# Nanobody swaps against a Porphyromonas DUF4248 protein

The site on this DUF4248 domain-containing protein from Porphyromonas posed a problem of mixed chemistry. Its helices and loops interspersed oily side chains with polar ones, so a nanobody had to bury the former without stranding the latter away from water.

Target sequence: MSTSKLLQRKLARDCELEFRVYSFRELASLYFPHYQPSSASRALRQLITHDALFKRQLQRRGFSLTRRKISPYQIEVVLQQLGTPREFYEIQRANSPY

Starting nanobody: QVQLVESGGGLVQAGGSLRLSCTASGYVLGIASAAWYRQAPGKERELVAAIGIFGSTDYADSVKGRFTISRDNTKNTVSLQMDSLKPEDTAVYYCNALVMLAGSPSLGEFWGQGTQVTVSS

Predicted structure:
């Protein structure tokens, strides 16, 4: 199964993230749904800037921290590094004692 | 107040092994991502190993196959297993982590104080 088809099956299961252009704030709010939009944007920027592999793979696909939009091509990297929004949320909950 | 506490450094013979640990203390939910850096005297600090949110890892070419980064968020700990150590691995090793803070919807970036690793020939 190709990488693209695997990612498409993942998205169909989640239903929350699509292969389309997102604003950075919109995408961040999917991953941090309980944050205010500016806090969500800051958190996603922290994840990208702190994780050198994530940052480099996004940059190879045209990403810049000054750009406000995320392309479908860049969404593939996001899914590889963070998983779907549901998977990301479940990892955070699994590490919380309450 | 969150701190990263490093341990496991020391003196070891070439060919030996050490395991470094970095534990996030304080009111934390876990470590979102982390990295080990090192700095030898007279050299610039360099990335040694990194681990991402879903456990993806990356290594400097000079340590691939010898070092292993791992994370245990039941203990809020990131570790660096260093095998087949060489004199050129001698450096101060620093833990850097992006920590999920408890009670606050935010992430914080922290650095450890550094731990000395000395490999004798």
């Amino acid at each position: 199964m190709s990488t693209s088809k695997l990612l498409q099956r993942k998205l169909a299961r989640d239903c929350e993230l699509e292969f389309r252009v997102y604003s950075f704030r919109e995408l961040a709010s999917l991953y941090f749904p309980h944050y205010q939009p500016s806090s969500a944007s800051r958190a996603l920027r922290q994840l990208i800037t702190h994780d050198a592999l994530f940052k480099r793979q996004l940059q190879r696909r045209g990403f810049s921290l000054t750009r406000r939009k995320i392309s479908p091509y860049q969404i593939e990297v996001v899914l590889q590094q963070l998983g779907t929004p549901r998977e990301f949320y479940e990892i955070q909950r699994a590490n919380s004692p309450y | 107040q969150v701190q990263l506490v490093e341990s496991g450094g020391g003196l070891v013979q070439a060919g030996g092994s050490l395991r470094l640990s970095c534990t996030a203390s304080g009111y934390v939910l876990g470590i979102a991502s982390a990295a080990w850096y090192r700095q030898a005297p007279g050299k610039e600090r360099e990335l040694v190993a990194a681990i991402g949110i879903f456990g993806s890892t990356d290594y400097a070419d000079s340590v691939k196959g010898r070092f292993t980064i791992s994370r245990d968020n039941t203990k809020n700990t990131v570790s660096l297993q260093m095998d087949s150590l060489k004199p050129e691995d001698t450096a101060v090793y620093y833990c850097n982590a992006l920590v999920m803070l408890a009670g606050s919807p935010s992430l914080g970036e922290f650095w450890g104080q550094g731990t000395q690793v000395t490999v004798s020939s």

All structures and binding effects here came from computation, not experiment. Numbering ran sequentially along each chain, without an antibody scheme. Every swap was made in the nanobody, and each design was compared with the parent, the best design up to then.

## Design 1: Asn96Lys

Asn96 in CDR3 had no assignable contacts, because the starting nanobody could not be placed reliably. With lysine, predicted affinity fell. The placement stayed uncertain, leaving no structural explanation.

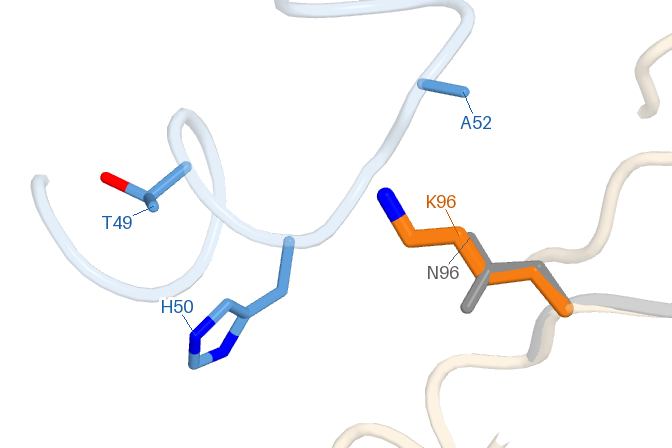
Asn96Lys near target Thr49, His50 and Ala52, with the old binder overlaid on the new pose (old side chain gray, new orange, target blue). Dashes in these pictures mark polar contacts in a single prediction; the text goes by what most predictions agree on, which may be fewer bonds.

## Design 2: Asp58Gln and Leu98Val

Asp58 in CDR2 and Leu98 in CDR3 likewise had no known partners. The design ranked lower. It too lacked a dependable pose, so the costs of removing a charge and shortening a side chain could not be traced.

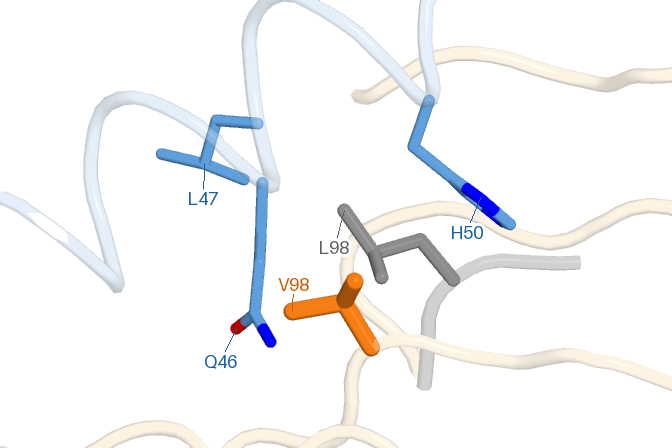
Leu98Val near target Gln46, Leu47 and His50.

## Design 3: Ile53Tyr

Ile53 in CDR2, also without defined contacts, became aromatic. Predicted affinity rose sharply, and this became the parent. Tyr53 settled against target Leu82, Phe88 and Ile91 and hydrogen-bonded to the backbone of target Phe88 and Gln92. A broad ring probably covered this hydrophobic patch well enough to anchor the nanobody.

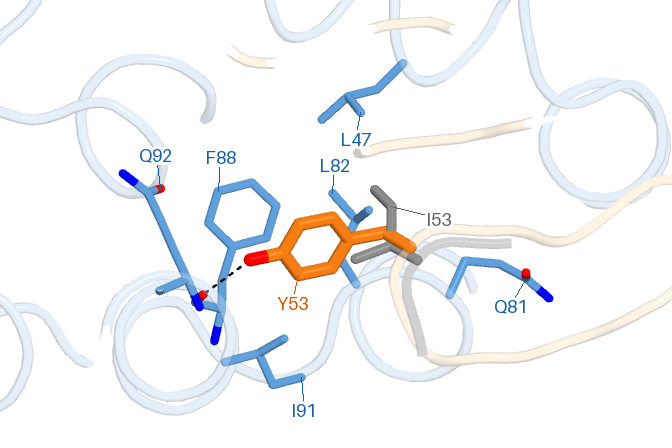
Ile53Tyr with target Leu82, Phe88, Ile91 and Gln92.

## Design 4: Phe54Leu and Ser106Met

Phe54 in CDR2 lay against target Gln81, Leu82, Gly83, Glu87 and Ile91, with a backbone-to-backbone hydrogen bond to Gln81. The backbone of Ser106 in CDR3 bonded to target Tyr35. Computed binding went up, and both swaps were carried forward.

Leu54 retained only packing with target Gln81 and Leu82. Met106 kept the backbone bond and added packing with target Phe32, Tyr35 and Gln92, while nanobody Pro105 left Tyr35. Burying methionine may have helped, but neither swap was tested alone.

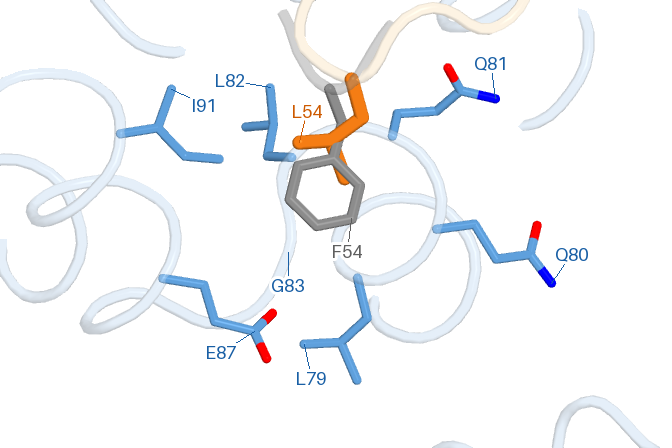
Phe54Leu with target Gln81, Leu82, Gly83, Glu87 and Ile91.

## Design 5: Ala32Leu and Tyr53Phe

Ala32 in CDR1 only grazed target Leu47, while Tyr53 occupied the hydrophobic patch and bonded to the target backbone. The pair was predicted to stabilize the complex and gave the next parent.

Leu32 reached target Phe32, Leu47 and Phe88. Phe53 packed against target Leu82, Phe88, Ile91 and Gln92, so the hydroxyl seemed dispensable. In CDR3, Met100 gained target Phe32 and Pro105 regained Tyr35 as Met106 stopped packing on both. Fuller nonpolar burial was a plausible cause, though credit could not be divided.

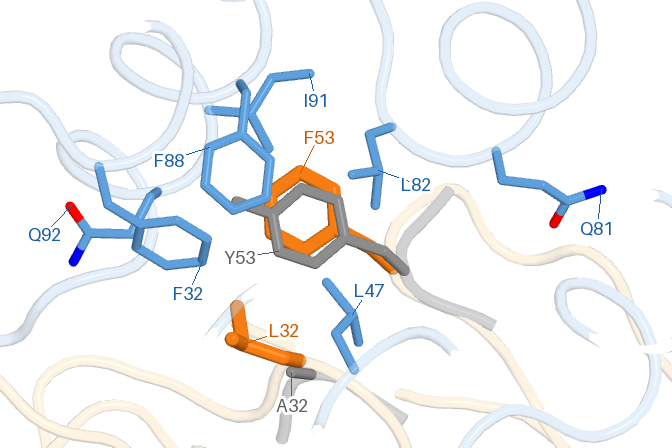
Ala32Leu and Tyr53Phe with target Phe32, Leu47, Leu82, Phe88 and Ile91.

## Design 6: Met106Val and Leu107Asn

Met106 bonded through its backbone to target Tyr35, and Leu107 rested on target Phe32, Ala43 and Gln46. Predicted affinity held about level, so the parent stayed. Val106 preserved the bond, while Asn107 hydrogen-bonded to target Tyr35, Gln46 and the Ala43 backbone. These polar contacts may have offset the lost packing.

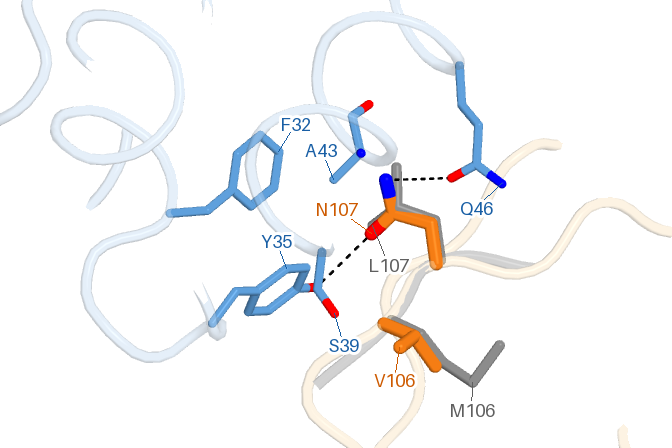
Met106Val and Leu107Asn with target Phe32, Tyr35, Ala43 and Gln46.

## Design 7: Ser33Tyr and Leu98Tyr

Ser33 in CDR1 hydrogen-bonded to target His50, and Leu98 nestled against target Gln46, Leu47 and His50. The design was predicted to bind far more weakly.

Tyr33 packed on target His50 and Asp51, and Tyr98 added a bond to target Gln46. However, His50 lost its hydrogen bonds with nanobody positions 33 and 96. One or both rings probably crowded that polar arrangement.

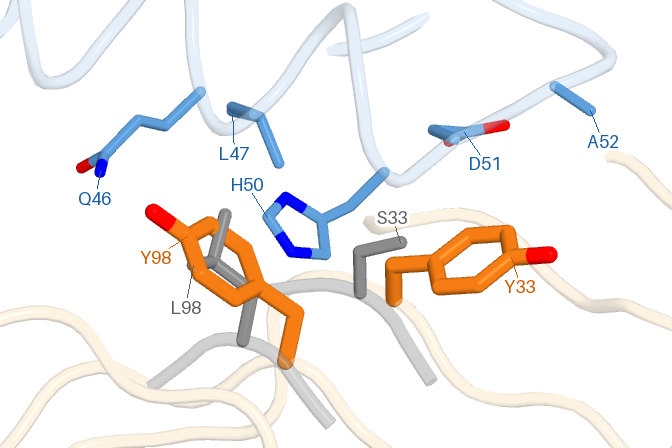
Ser33Tyr and Leu98Tyr with target Gln46, Leu47, His50 and Asp51.

## Design 8: Phe53Glu and Ala97Tyr

Phe53 covered the hydrophobic patch, whereas Ala97 in CDR3 just brushed target His50. Computed binding went down steeply. Glu53 merely skimmed target Gln81, Leu82 and Ile91, and Tyr97 found no steady partner. A carboxylate is costly to bury, making the lost ring the likelier cause, although Tyr97 could have contributed.

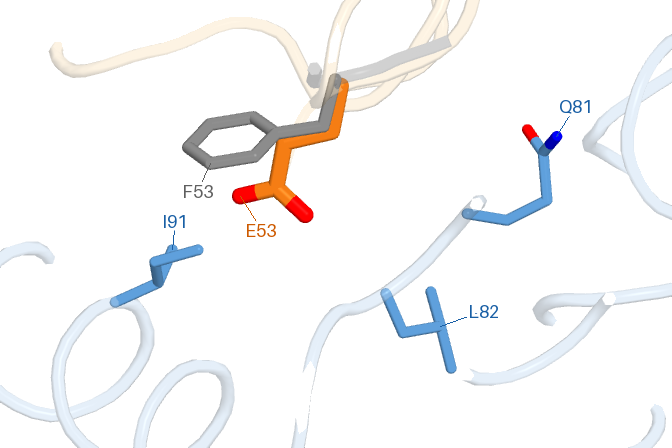
Phe53Glu near target Gln81, Leu82 and Ile91, with the old binder overlaid on the new pose.

## Design 9: Leu29Ser and Ser56Asn

Leu29 in CDR1 leaned on target Tyr98, and Ser56 in CDR2 hydrogen-bonded to target Gln81. The design ranked about level with the parent, which was retained. Ser29 made a backbone bond to target Gln92, while Asn56 bonded to target Gln81 and the Gln80 backbone. The Tyr98 contact appeared replaceable.

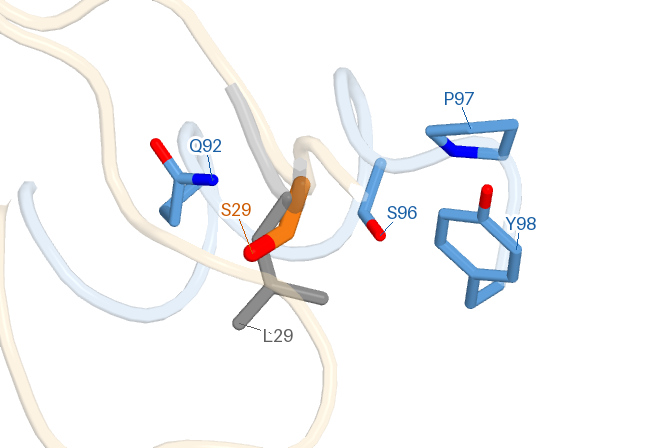
Leu29Ser with target Gln92, Ser96, Pro97 and Tyr98.

## Design 10: Val28Ser

Val28 in CDR1 had only glancing contact with target Pro97 and Tyr98. Computed binding was essentially unchanged, and the swap was not kept. Serine sat just as loosely, suggesting that little was buried here.

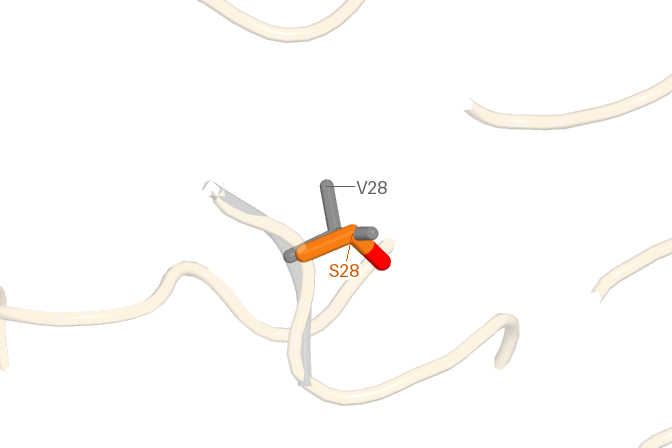
Val28Ser, with no target residue near enough to draw.

## Design 11: Val28Leu and Leu54Thr

Val28 lay at the fringe, while Leu54 packed against target Gln81 and Leu82. Predicted affinity fell. Leu28 had no lasting contact. Thr54 kept leucine's partners and bonded to the backbone of target Gln80 and Gln81, but nanobody Phe53 lost target Gln92. The smaller, more polar threonine may have seated CDR2 less well, though its effect was not isolated.

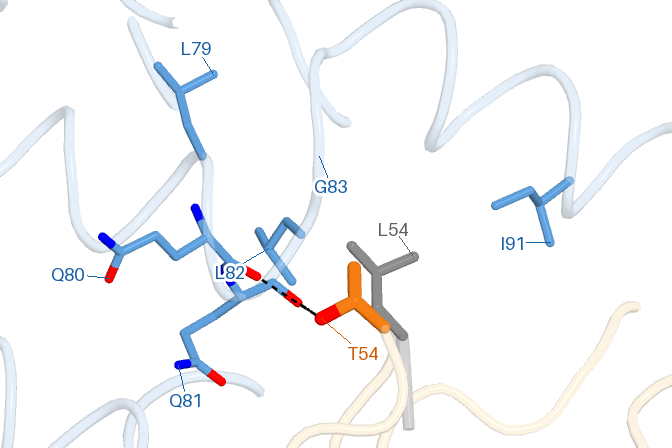
Leu54Thr with target Gln80, Gln81 and Leu82.

## Design 12: Leu54Asp

Leu54, beside target Gln81 and Leu82, was replaced with a charged residue. The swap was predicted to destabilize the complex greatly. Asp54 hydrogen-bonded to Gln81 but abandoned Leu82, and nanobody Ser56 lost its own Gln81 bond. The new bond probably could not repay the lost packing and the cost of stripping water from a charge.

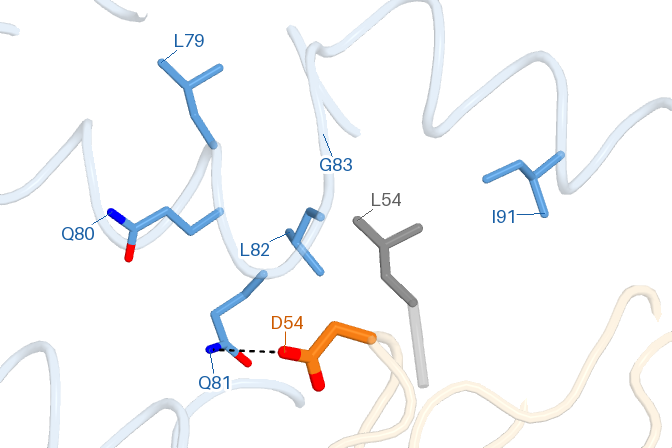
Leu54Asp with target Gln81 and Leu82.

## Design 13: Leu54Pro

The same leucine, packed on target Gln81 and Leu82, became proline. The design ranked far lower. Pro54 touched only Gln81, while nanobody Phe53 lost target Gln92 and Ser56 lost its Gln81 bond. Although nonpolar, proline probably lacked the reach for Leu82 and constrained the loop unfavorably.

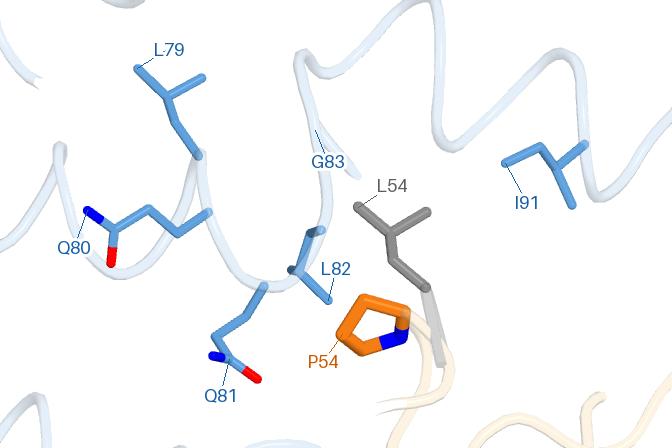
Leu54Pro with target Gln81 and Leu82.

## Design 14: Leu29Ser and Phe53Val

Leu29 contacted target Tyr98, and Phe53 spanned target Leu82, Phe88, Ile91 and Gln92. This design was predicted to bind more weakly. Ser29 made only faint contacts. Val53 touched target Leu47, Leu82 and Phe88 but missed Ile91 and Gln92. Since Ser29 had been tolerated in design 9, valine's incomplete coverage was the likelier problem.

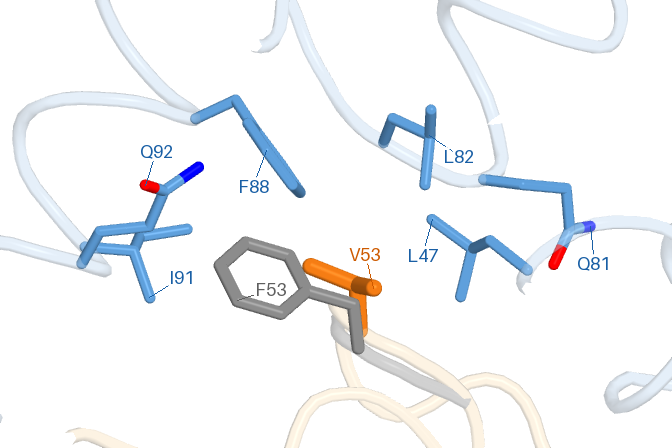
Phe53Val with target Leu47, Leu82, Phe88, Ile91 and Gln92.

## Design 15: Leu29Gln and Leu32Ile

Leu29 rested on target Tyr98, and Leu32 on target Phe32, Leu47 and Phe88. Predicted affinity hardly moved, leaving the parent in place. Gln29 shifted to target Ser96, and Ile32 kept only Leu47. The thinner contacts did not explain the level result.

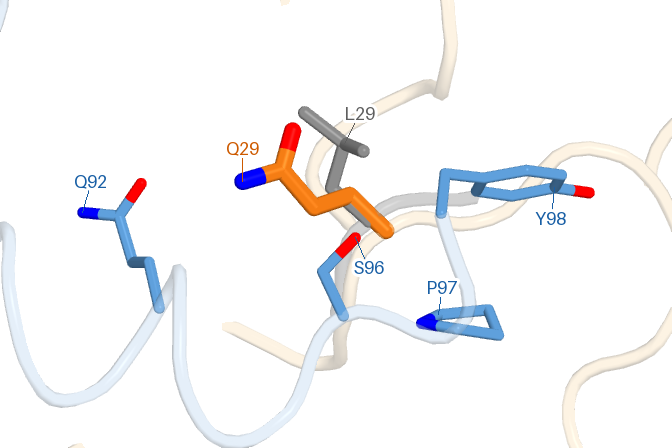
Leu29Gln with target Gln92, Ser96, Pro97 and Tyr98.

## Design 16: Asp58Gln and Leu98Tyr

Asp58 formed a salt bridge with target Arg56, and Leu98 fitted against target Gln46, Leu47 and His50. Computed binding went far down, and the nanobody could no longer be placed reliably. Glutamine removed the bridge's negative charge, and Tyr98 had also featured in design 7's large drop. Either could have been responsible.

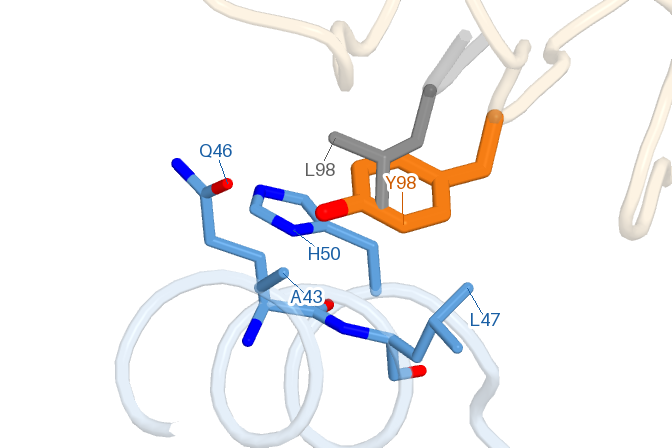
Leu98Tyr near target Ala43, Gln46, Leu47 and His50.

## What the predictions favored

Design 5 was the best overall. It carried Ala32Leu, Ile53Phe, Phe54Leu and Ser106Met, ranked far higher than the start, and had a confidently modelled interface.

Final nanobody: QVQLVESGGGLVQAGGSLRLSCTASGYVLGILSAAWYRQAPGKERELVAAIGFLGSTDYADSVKGRFTISRDNTKNTVSLQMDSLKPEDTAVYYCNALVMLAGSPMLGEFWGQGTQVTVSS

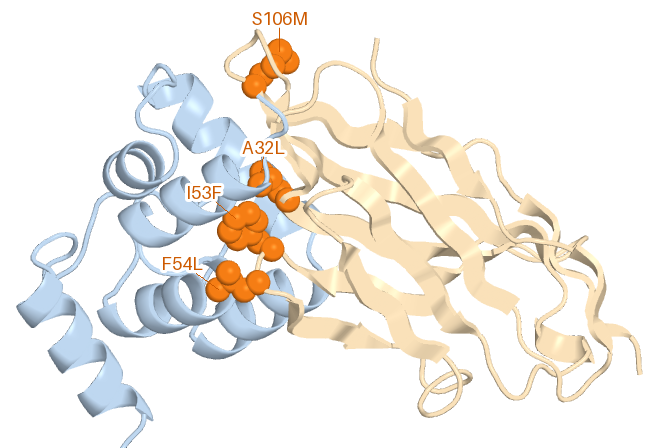
The whole final complex, with the target pale blue, the binder pale orange and side chains differing from the start as orange spheres.

Above all, the predictions favored an aromatic ring at nanobody position 53, covering target Leu82, Phe88 and Ile91. Leucine suited position 54, beside target Gln81 and Leu82, and leucine or isoleucine suited position 32, against target Leu47. Nanobody Met100 and Pro105 also covered target Tyr35, though neither was varied.

Around target His50, the predictions favored keeping nanobody Ser33 and Asn96 as compact hydrogen-bonding partners and Leu98 for packing, with Asp58 nearby facing target Arg56. That evidence came mostly from paired swaps. Nanobody positions 28, 29, 56, 106 and 107 tolerated some substitution.

The changes to avoid were aspartate or proline at nanobody position 54 and, less certainly, threonine there, small or acidic residues at 53, and bulky rings at 33 or 98. Extra hydrogen bonds did not rescue predicted affinity when the hydrophobic packing of CDR2 was disturbed.